User: The target is a TonB C-terminal domain-containing protein from Pelagicoccus.

Target sequence: MNKTITVLAIYTLAITGCKTTDRPKNDEGYETPNPMLKDRPSELKDVDIKPTIIRTGDPKLPIEFQGEINAVVSLIVTREGRPLKPHIDKTNYPEYNSLVLAFVDTFEFNSAKHDGNSVAVWVPVPIILSN

Starting minibinder: MSPAEELRAYGIEVYIVQRGRRKRVMSFAGDFFESVDVDDDEAVEQFLRRFRRVAKRMKGDPEEMVRLLREFIEEVKASR

Computed backbone of the complex, before any changes:
């Protein structure tokens, strides 16, 4: 039984966990549209309504695991509220990165809004997993 | 400047993580990757003690770093 699936809509509380200048790029510093993205994703500081997590799936943490994973996953929350291009920014358990990324892939979000429209946005998602 | 912004200038990132009705602060600083329940006073003191050991090896004033992290934790605790 996973008693500590910590689902966090905690983004940014004034902090700078997502660097505005340090997001992953698809090519030599010049972005081409991804077919899954109609426009370049926004930065969190630029949206009116930040995304929130609606639900998550099962992290599939092995029952014998006795530690506590602390990680931050940066990802795009799409206009449809799905994760895109997740990557581990920071972790204390790099050997569990595949598990953390698979877990994040199950997430459903309320999308970000700007001027009444859903927009894609880069988000740092803190993850804590323990049994 | 807020405590979180001042901490970031030292290379210390902090996040708030909600776990049910309780909040945790997660901090990343060098090889320090830990979180703590803001309402568990003993755990907070132990967390700050471990953080101080790492802060002493970082560039800057470790006592200021500890003060800022404590202040951030207290802001989170009070925001409930």
């Amino acid at each position: 039984m996973n008693k500590t699936i910590t689902v966090l809509a905690i983004y940014t509380l004034a902090i700078t966990g997502c660097k505005t200048t340090d997001r992953p790029k698809n090519d030599e510093g010049y972005e081409t549209p991804n077919p899954m993205l109609k426009d370049r994703p926004s930065e969190l500081k630029d949206v009116d309504i930040k995304p929130t997590i609606i639900r998550t799936g099962d992290p599939k943490l092995p029952i014998e695991f006795q530690g506590e994973i602390n990680a931050v996953v940066s990802l795009i929350v799409t206009r449809e509220g799905r994760p895109l291009k997740p990557h581990i920014d920071k972790t204390n358990y790099p050997e569990y990165n595949s598990l953390v990324l698979a877990f994040v892939d199950t997430f459903e979000f309320n999308s970000a809004k700007h001027d009444g429209n859903s927009v894609a946005v880069w988000v740092p998602v803190p993850i804590i997993l323990s049994n | 400047m807020s405590p979180a912004e001042e901490l970031r200038a030292y290379g210390i990132e902090v996040y708030i993580v909600q776990r049910g009705r309780r909040k945790r602060v997660m901090s990343f600083a060098g090889d320090f990757f830990e979180s703590v329940d803001v309402d568990d006073d003993e755990a907070v003191e132990q967390f700050l003690r471990r953080f101080r050991r790492v802060a002493k090896r970082m560039k800057g004033d470790p006592e200021e770093m500890v003060r800022l992290l404590r202040e951030f934790i207290e802001e989170v605790k009070a925001s409930r």

All structures and binding outcomes here come from computation, not measurement.

In the first round, is phenylalanine in place of the binder's Tyr15 predicted to weaken binding?

Expert: No, it is about equally effective. Either ring on the first strand packs against target Val72, Pro124 and Pro126. The pose shifts, adding contact with target Ala9 but separating binder Glu13 from target Lys90. The starting design remains the parent.

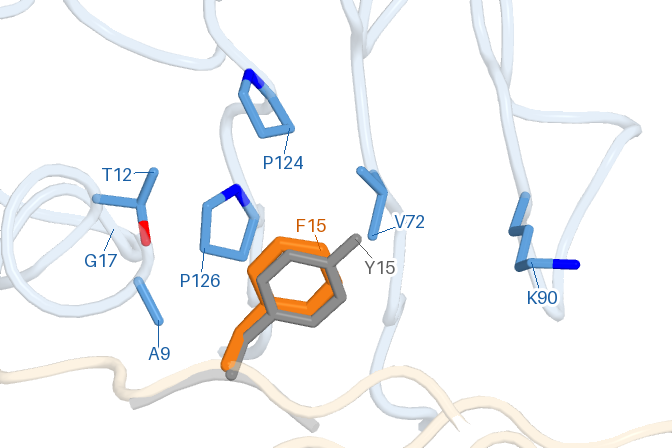
Phenylalanine (orange) in place of binder Tyr15 (gray), with target residues including Val72, Pro124 and Pro126 in blue. Only one of the repeated predictions is pictured each time, with dashes for its possible hydrogen bonds; a bond that most other predictions lack is treated as absent in the text.

User: What affinity change is expected with aspartate in place of Arg8 and arginine in place of Glu34?

Expert: None to speak of, so neither is kept. On the first helix, Arg8 only grazes target Thr16, whereas aspartate meets target Gly17 and forms a salt bridge with Lys19. Contacts elsewhere come and go, perhaps offsetting this. Binder position 34 stays peripheral.

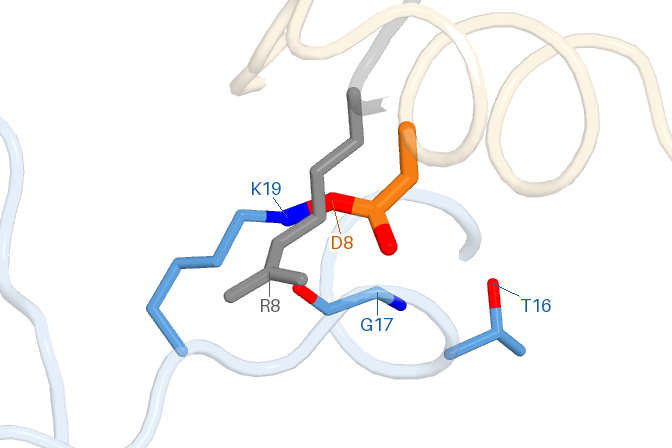
Aspartate in place of Arg8, near target Thr16, Gly17 and Lys19.

User: Any benefit from leucine in place of Arg24 and lysine in place of Ser35?

Expert: None. The pair is a predicted liability, with no reliable pose. Arg24, on the second strand, has a salt bridge to target Glu68 that leucine cannot make. Ser35, on the third, hydrogen-bonds to target Asn70. Either loss could be responsible.

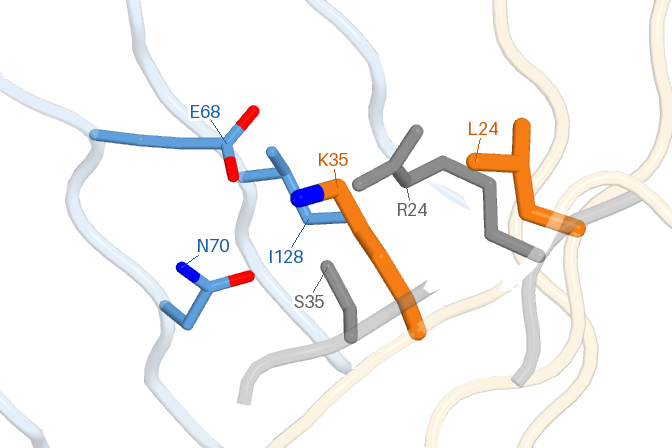
Leucine and lysine in place of Arg24 and Ser35, near target Glu68 and Asn70.

User: Does threonine in place of Arg19 make the binder less effective?

Expert: No, it is predicted to be more effective, and becomes the parent. This first-strand position trades target Thr4 and Thr6 for Ile5. Binder Val17 gains target Val7, and binder Arg24 gains target Ile128. A short, strand-favoring side chain may let these surfaces settle together.

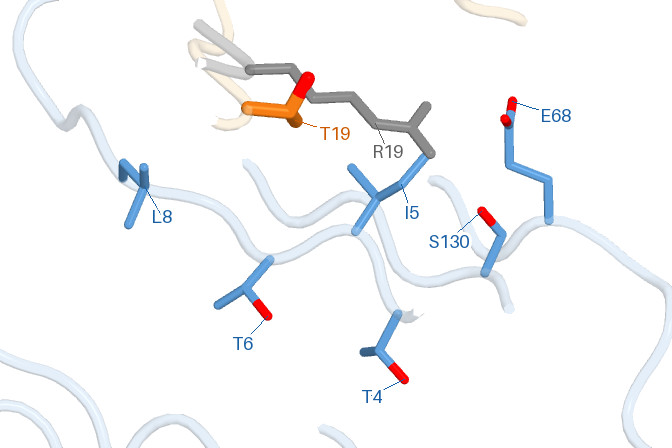
Threonine in place of Arg19, near target Thr4, Ile5 and Thr6.

User: How should affinity change with leucine in place of Arg8 and isoleucine in place of Tyr15?

Expert: A large decrease is predicted, with no dependable pose. In this parent, Arg8 hydrogen-bonds to the backbone of target Ile15, which leucine's side chain cannot do. Isoleucine lacks the ring covering target Val72 and Pro126. The effects cannot be separated.

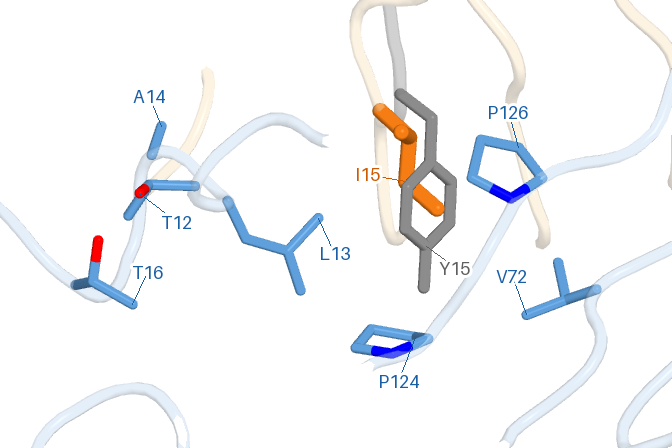
Isoleucine in place of Tyr15, near target Val72, Pro124 and Pro126.

User: Is there anything to gain from methionine in place of Glu13?

Expert: No, it is a severe predicted liability, and the docking becomes uncertain. Glu13, on the first strand, forms a salt bridge with target Lys90, so losing the charge plausibly matters in this parent.

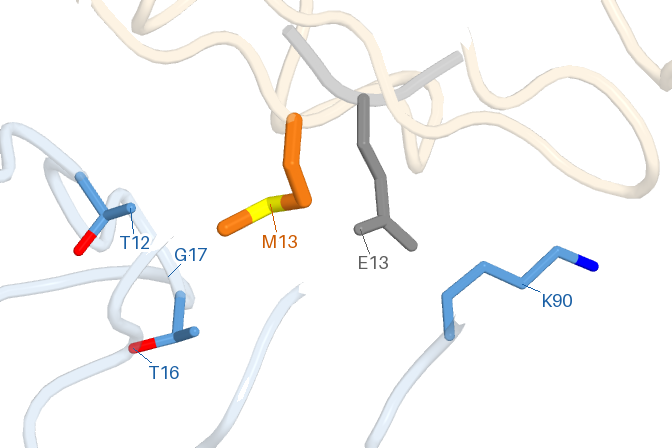
Methionine in place of Glu13, near target Lys90.

User: Do glycine in place of Arg8 and isoleucine in place of Phe33 weaken binding?

Expert: No, predicted binding improves, and this becomes the parent. Isoleucine, on the third strand, keeps target Thr91 and Asn92 and adds Asn70, while glycine gives up the hydrogen bond to target Ile15. Branched packing may suit this patch, though neither replacement is tested alone.

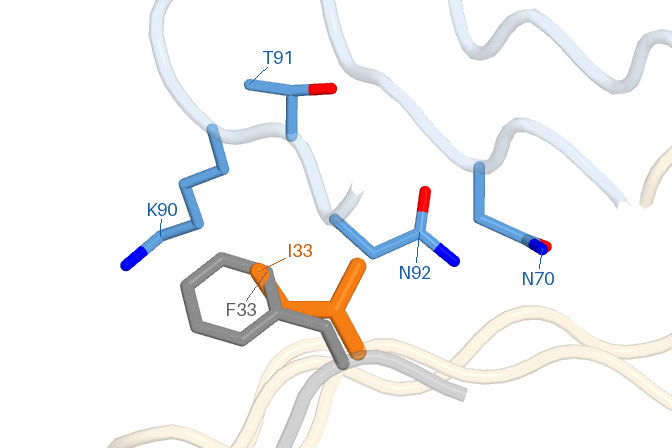
Isoleucine in place of Phe33, near target Asn70, Thr91 and Asn92.

User: What is expected from phenylalanine in place of Tyr15 in this parent?

Expert: A decrease in affinity. Both rings touch target Val72, Pro124 and Pro126, so the contacts do not explain it.

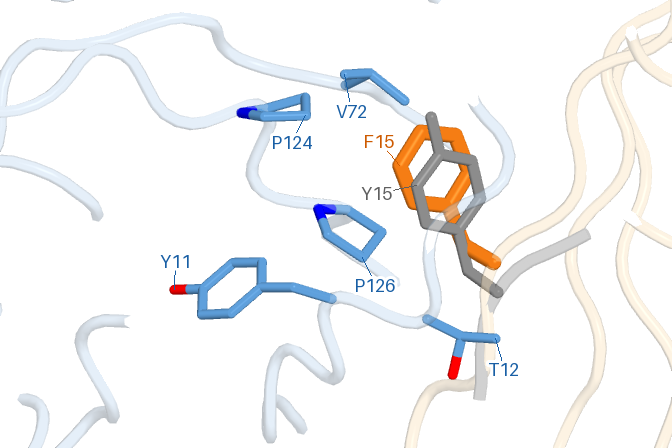
Phenylalanine in place of Tyr15, near target Val72, Pro124 and Pro126.

User: Any benefit from alanine in place of both Gly8 and Tyr15?

Expert: None; predicted binding is weaker. Binder Ala15 touches target Pro126 but not Val72 or Pro124, and Ala8 has no lasting contact. Lost ring packing is the likelier cause.

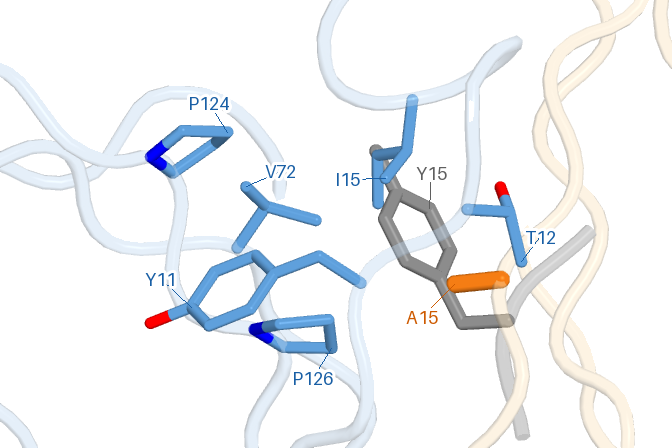
Alanine in place of Tyr15, near target Val72, Pro124 and Pro126.

User: Do phenylalanine in place of Glu13 and asparagine in place of Glu34 make the binder less effective?

Expert: Yes, much less in the prediction, which finds no convincing pose. The glutamates only brush the target, Glu13 at target Thr16 and Lys90, Glu34 at target Asn70. Those contacts hardly explain it, though both replacements remove negative charge.

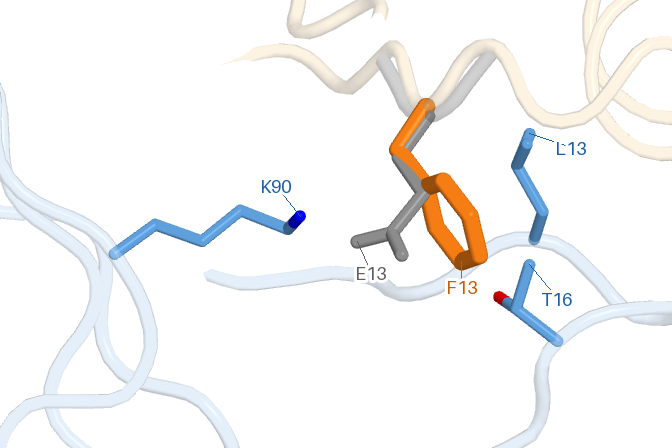
Phenylalanine in place of Glu13, overlaid on the parent's pose near target Leu13, Thr16 and Lys90.

User: What affinity change is expected with lysine in place of Tyr15 and glutamine in place of Met26?

Expert: A large decrease, with no settled pose. Met26, on the second strand, lies against target Asn70, Pro126 and Ile128, adjoining the patch Tyr15 covers. Charged or polar groups probably suit this largely hydrophobic surface poorly.

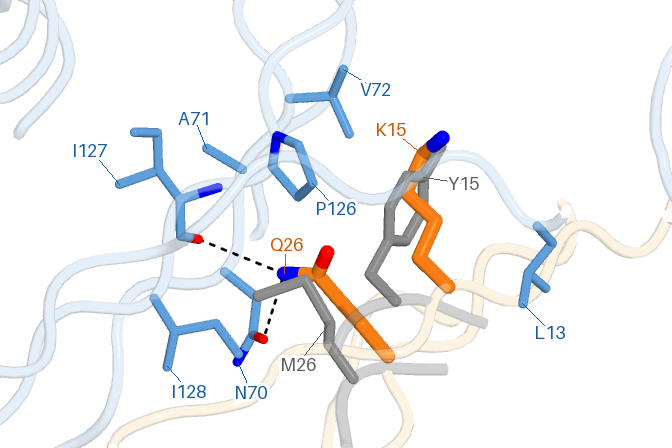
Lysine and glutamine in place of Tyr15 and Met26, near target Val72, Pro126 and Ile128.

User: Any benefit from valine in place of both Ile16 and Phe28?

Expert: Yes, a large predicted benefit, giving a new parent. Binder position 16 stays marginal, while Val28, on the second strand, leaves target Val72 but keeps Lys90. That lysine gains a backbone hydrogen bond from binder Gly30 and a salt bridge from Asp31, and binder Ile33 reaches target Ala71. Removing the ring may let the loop approach, but the replacements share the credit.

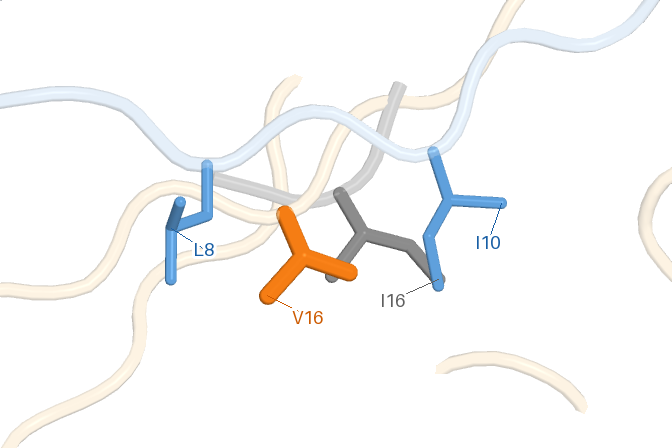
Valine in place of Ile16, near target Leu8 and Ile10.

User: Do aspartate in place of Val28 and valine in place of Ile33 impair binding?

Expert: Yes, predicted binding is far weaker. Asp28 forms a salt bridge with target Lys90, but the pose shifts and binder Asp31 loses its own. Val33 no longer reaches target Ala71. The new bridge may merely displace the old, while putting charge against hydrophobic target Val72.

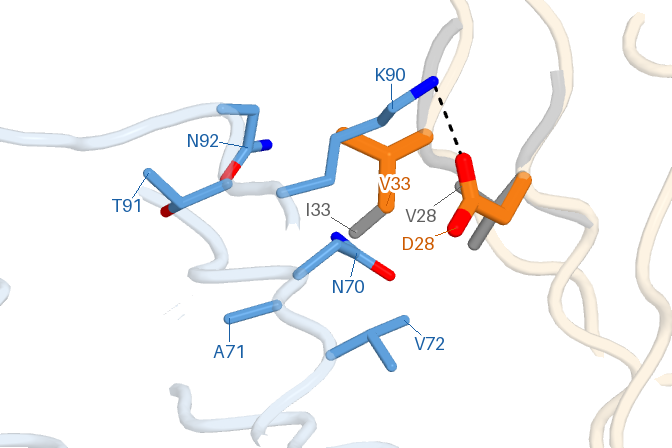
Aspartate and valine in place of Val28 and Ile33, near target Ala71, Val72 and Lys90, with the parent overlaid on the new pose.

User: How should affinity respond to phenylalanine in place of Tyr15 with proline in place of Lys59?

Expert: Little change is predicted, and the parent stays. The ring keeps its packing, and binder position 59, in a loop, makes no steady contact either way. Binder Asp31 loses its bridge to target Lys90 without evident cost.

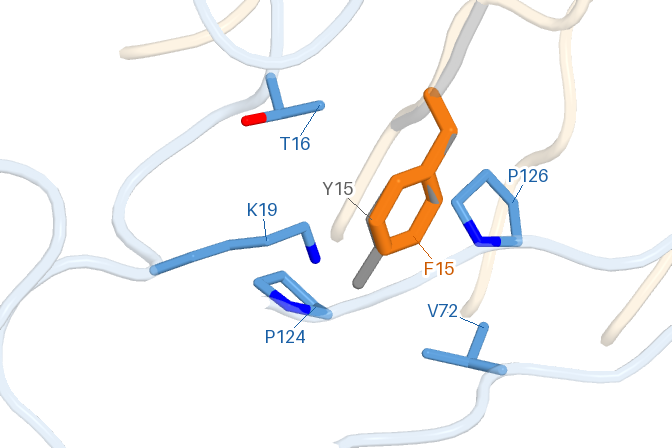
Phenylalanine in place of Tyr15, near target Val72, Pro124 and Pro126, with the parent overlaid on the new pose.

User: Any gain from alanine in place of Glu13 and aspartate in place of Ser35?

Expert: None. They are a major predicted liability, leaving the placement unresolved. Ser35 hydrogen-bonds to target Glu68 and Asn70, and aspartate could repel that glutamate. Glu13 only skims target Ala14, but its removal may also contribute.

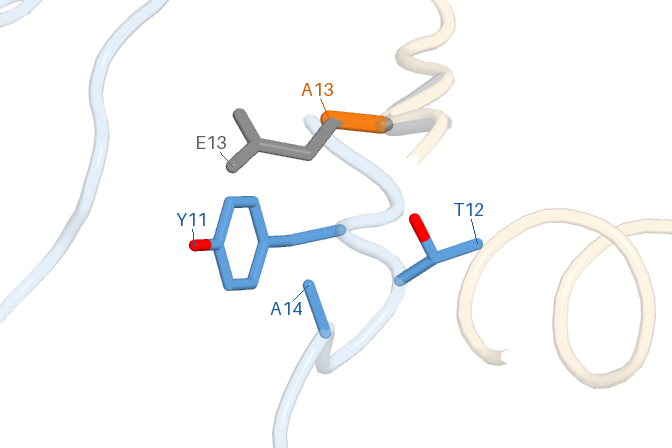
Alanine in place of Glu13, overlaid on the parent's pose near target Tyr11, Thr12 and Ala14.

User: Do alanine in place of Gly8 and lysine in place of Arg24 weaken binding?

Expert: No, predicted binding is about equal, and the parent stays. Lysine preserves the salt bridge to target Glu68 and the packing against Ile128, suggesting either long, positive side chain serves. Binder position 8 loses only glancing contacts.

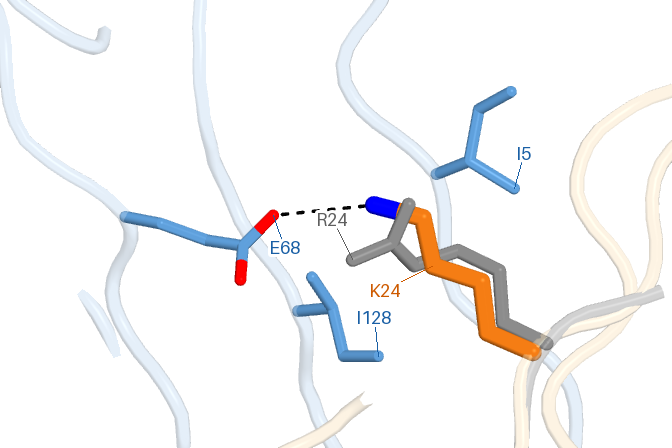
Lysine in place of Arg24, near target Glu68 and Ile128.

User: What affinity change is expected with aspartate in place of Glu63?

Expert: Essentially none, so it is not kept. Neither residue, on the binder's third helix, holds a contact with the target.

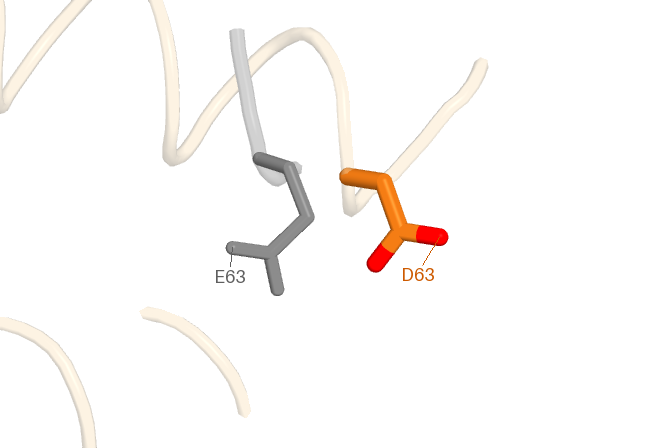
Aspartate in place of Glu63, with no target residue close enough to draw.

User: Any benefit from arginine in place of Tyr15 and glutamate in place of Val17?

Expert: None; predicted binding falls sharply, with no trustworthy pose. Val17 packs against target Val7, Pro126 and Ile128, near Tyr15's patch. Burying charges on that nonpolar surface is probably costly.

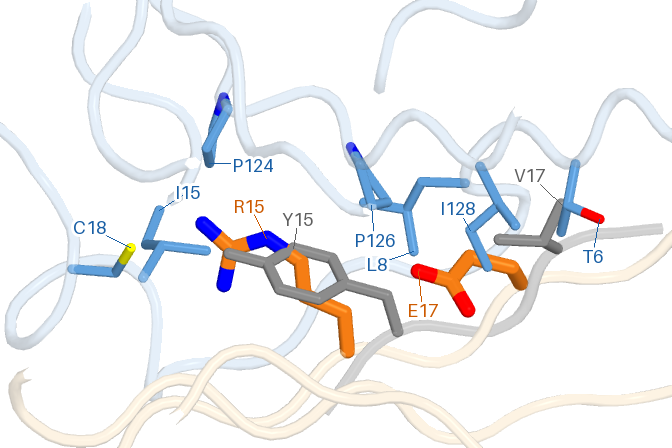
Arginine and glutamate in place of Tyr15 and Val17, near target Pro124, Pro126 and Ile128.

User: Which design is best overall, and what does this target want?

Expert: The best carries Gly8, Val16, Thr19, Val28 and Ile33. It is predicted to bind far better than the start, with a confidently modelled interface.

Final sequence: MSPAEELGAYGIEVYVVQTGRRKRVMSVAGDFIESVDVDDDEAVEQFLRRFRRVAKRMKGDPEEMVRLLREFIEEVKASR

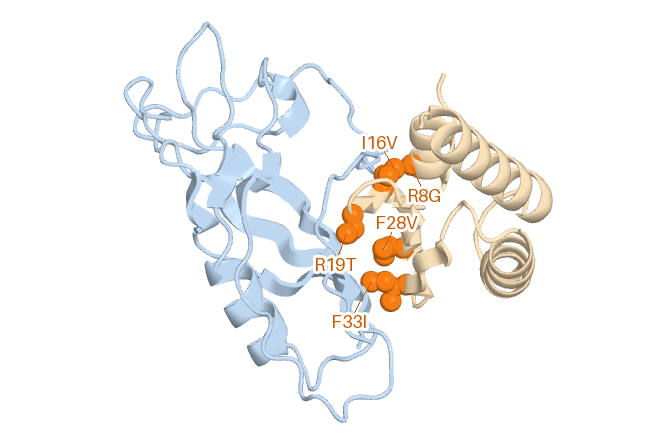
The final complex, target pale blue and binder pale orange, with side chains that differ from the start as orange spheres.

The predictions favor hydrophobic strand residues, binder Tyr15, Val17 and Met26, over target Val72, Pro124, Pro126 and Ile128. Tyrosine is the safer ring, since phenylalanine at best matches it.

Around that patch, they favor a positive residue at binder position 24 for target Glu68, serine at 35 for target Glu68 and Asn70, and threonine at 19, which hydrogen-bonds to the backbone of target Thr6 in the final model. Near target Lys90, they favor compact, branched binder Val28 and Ile33, with Gly30 and Asp31 supplying polar contacts.

They disfavor variants with charge at binder positions 15, 17, 28 or 35, though each comes with a second replacement. Binder Glu13 is also best kept: despite its faint final contact, every variant lacking it is predicted to bind far worse.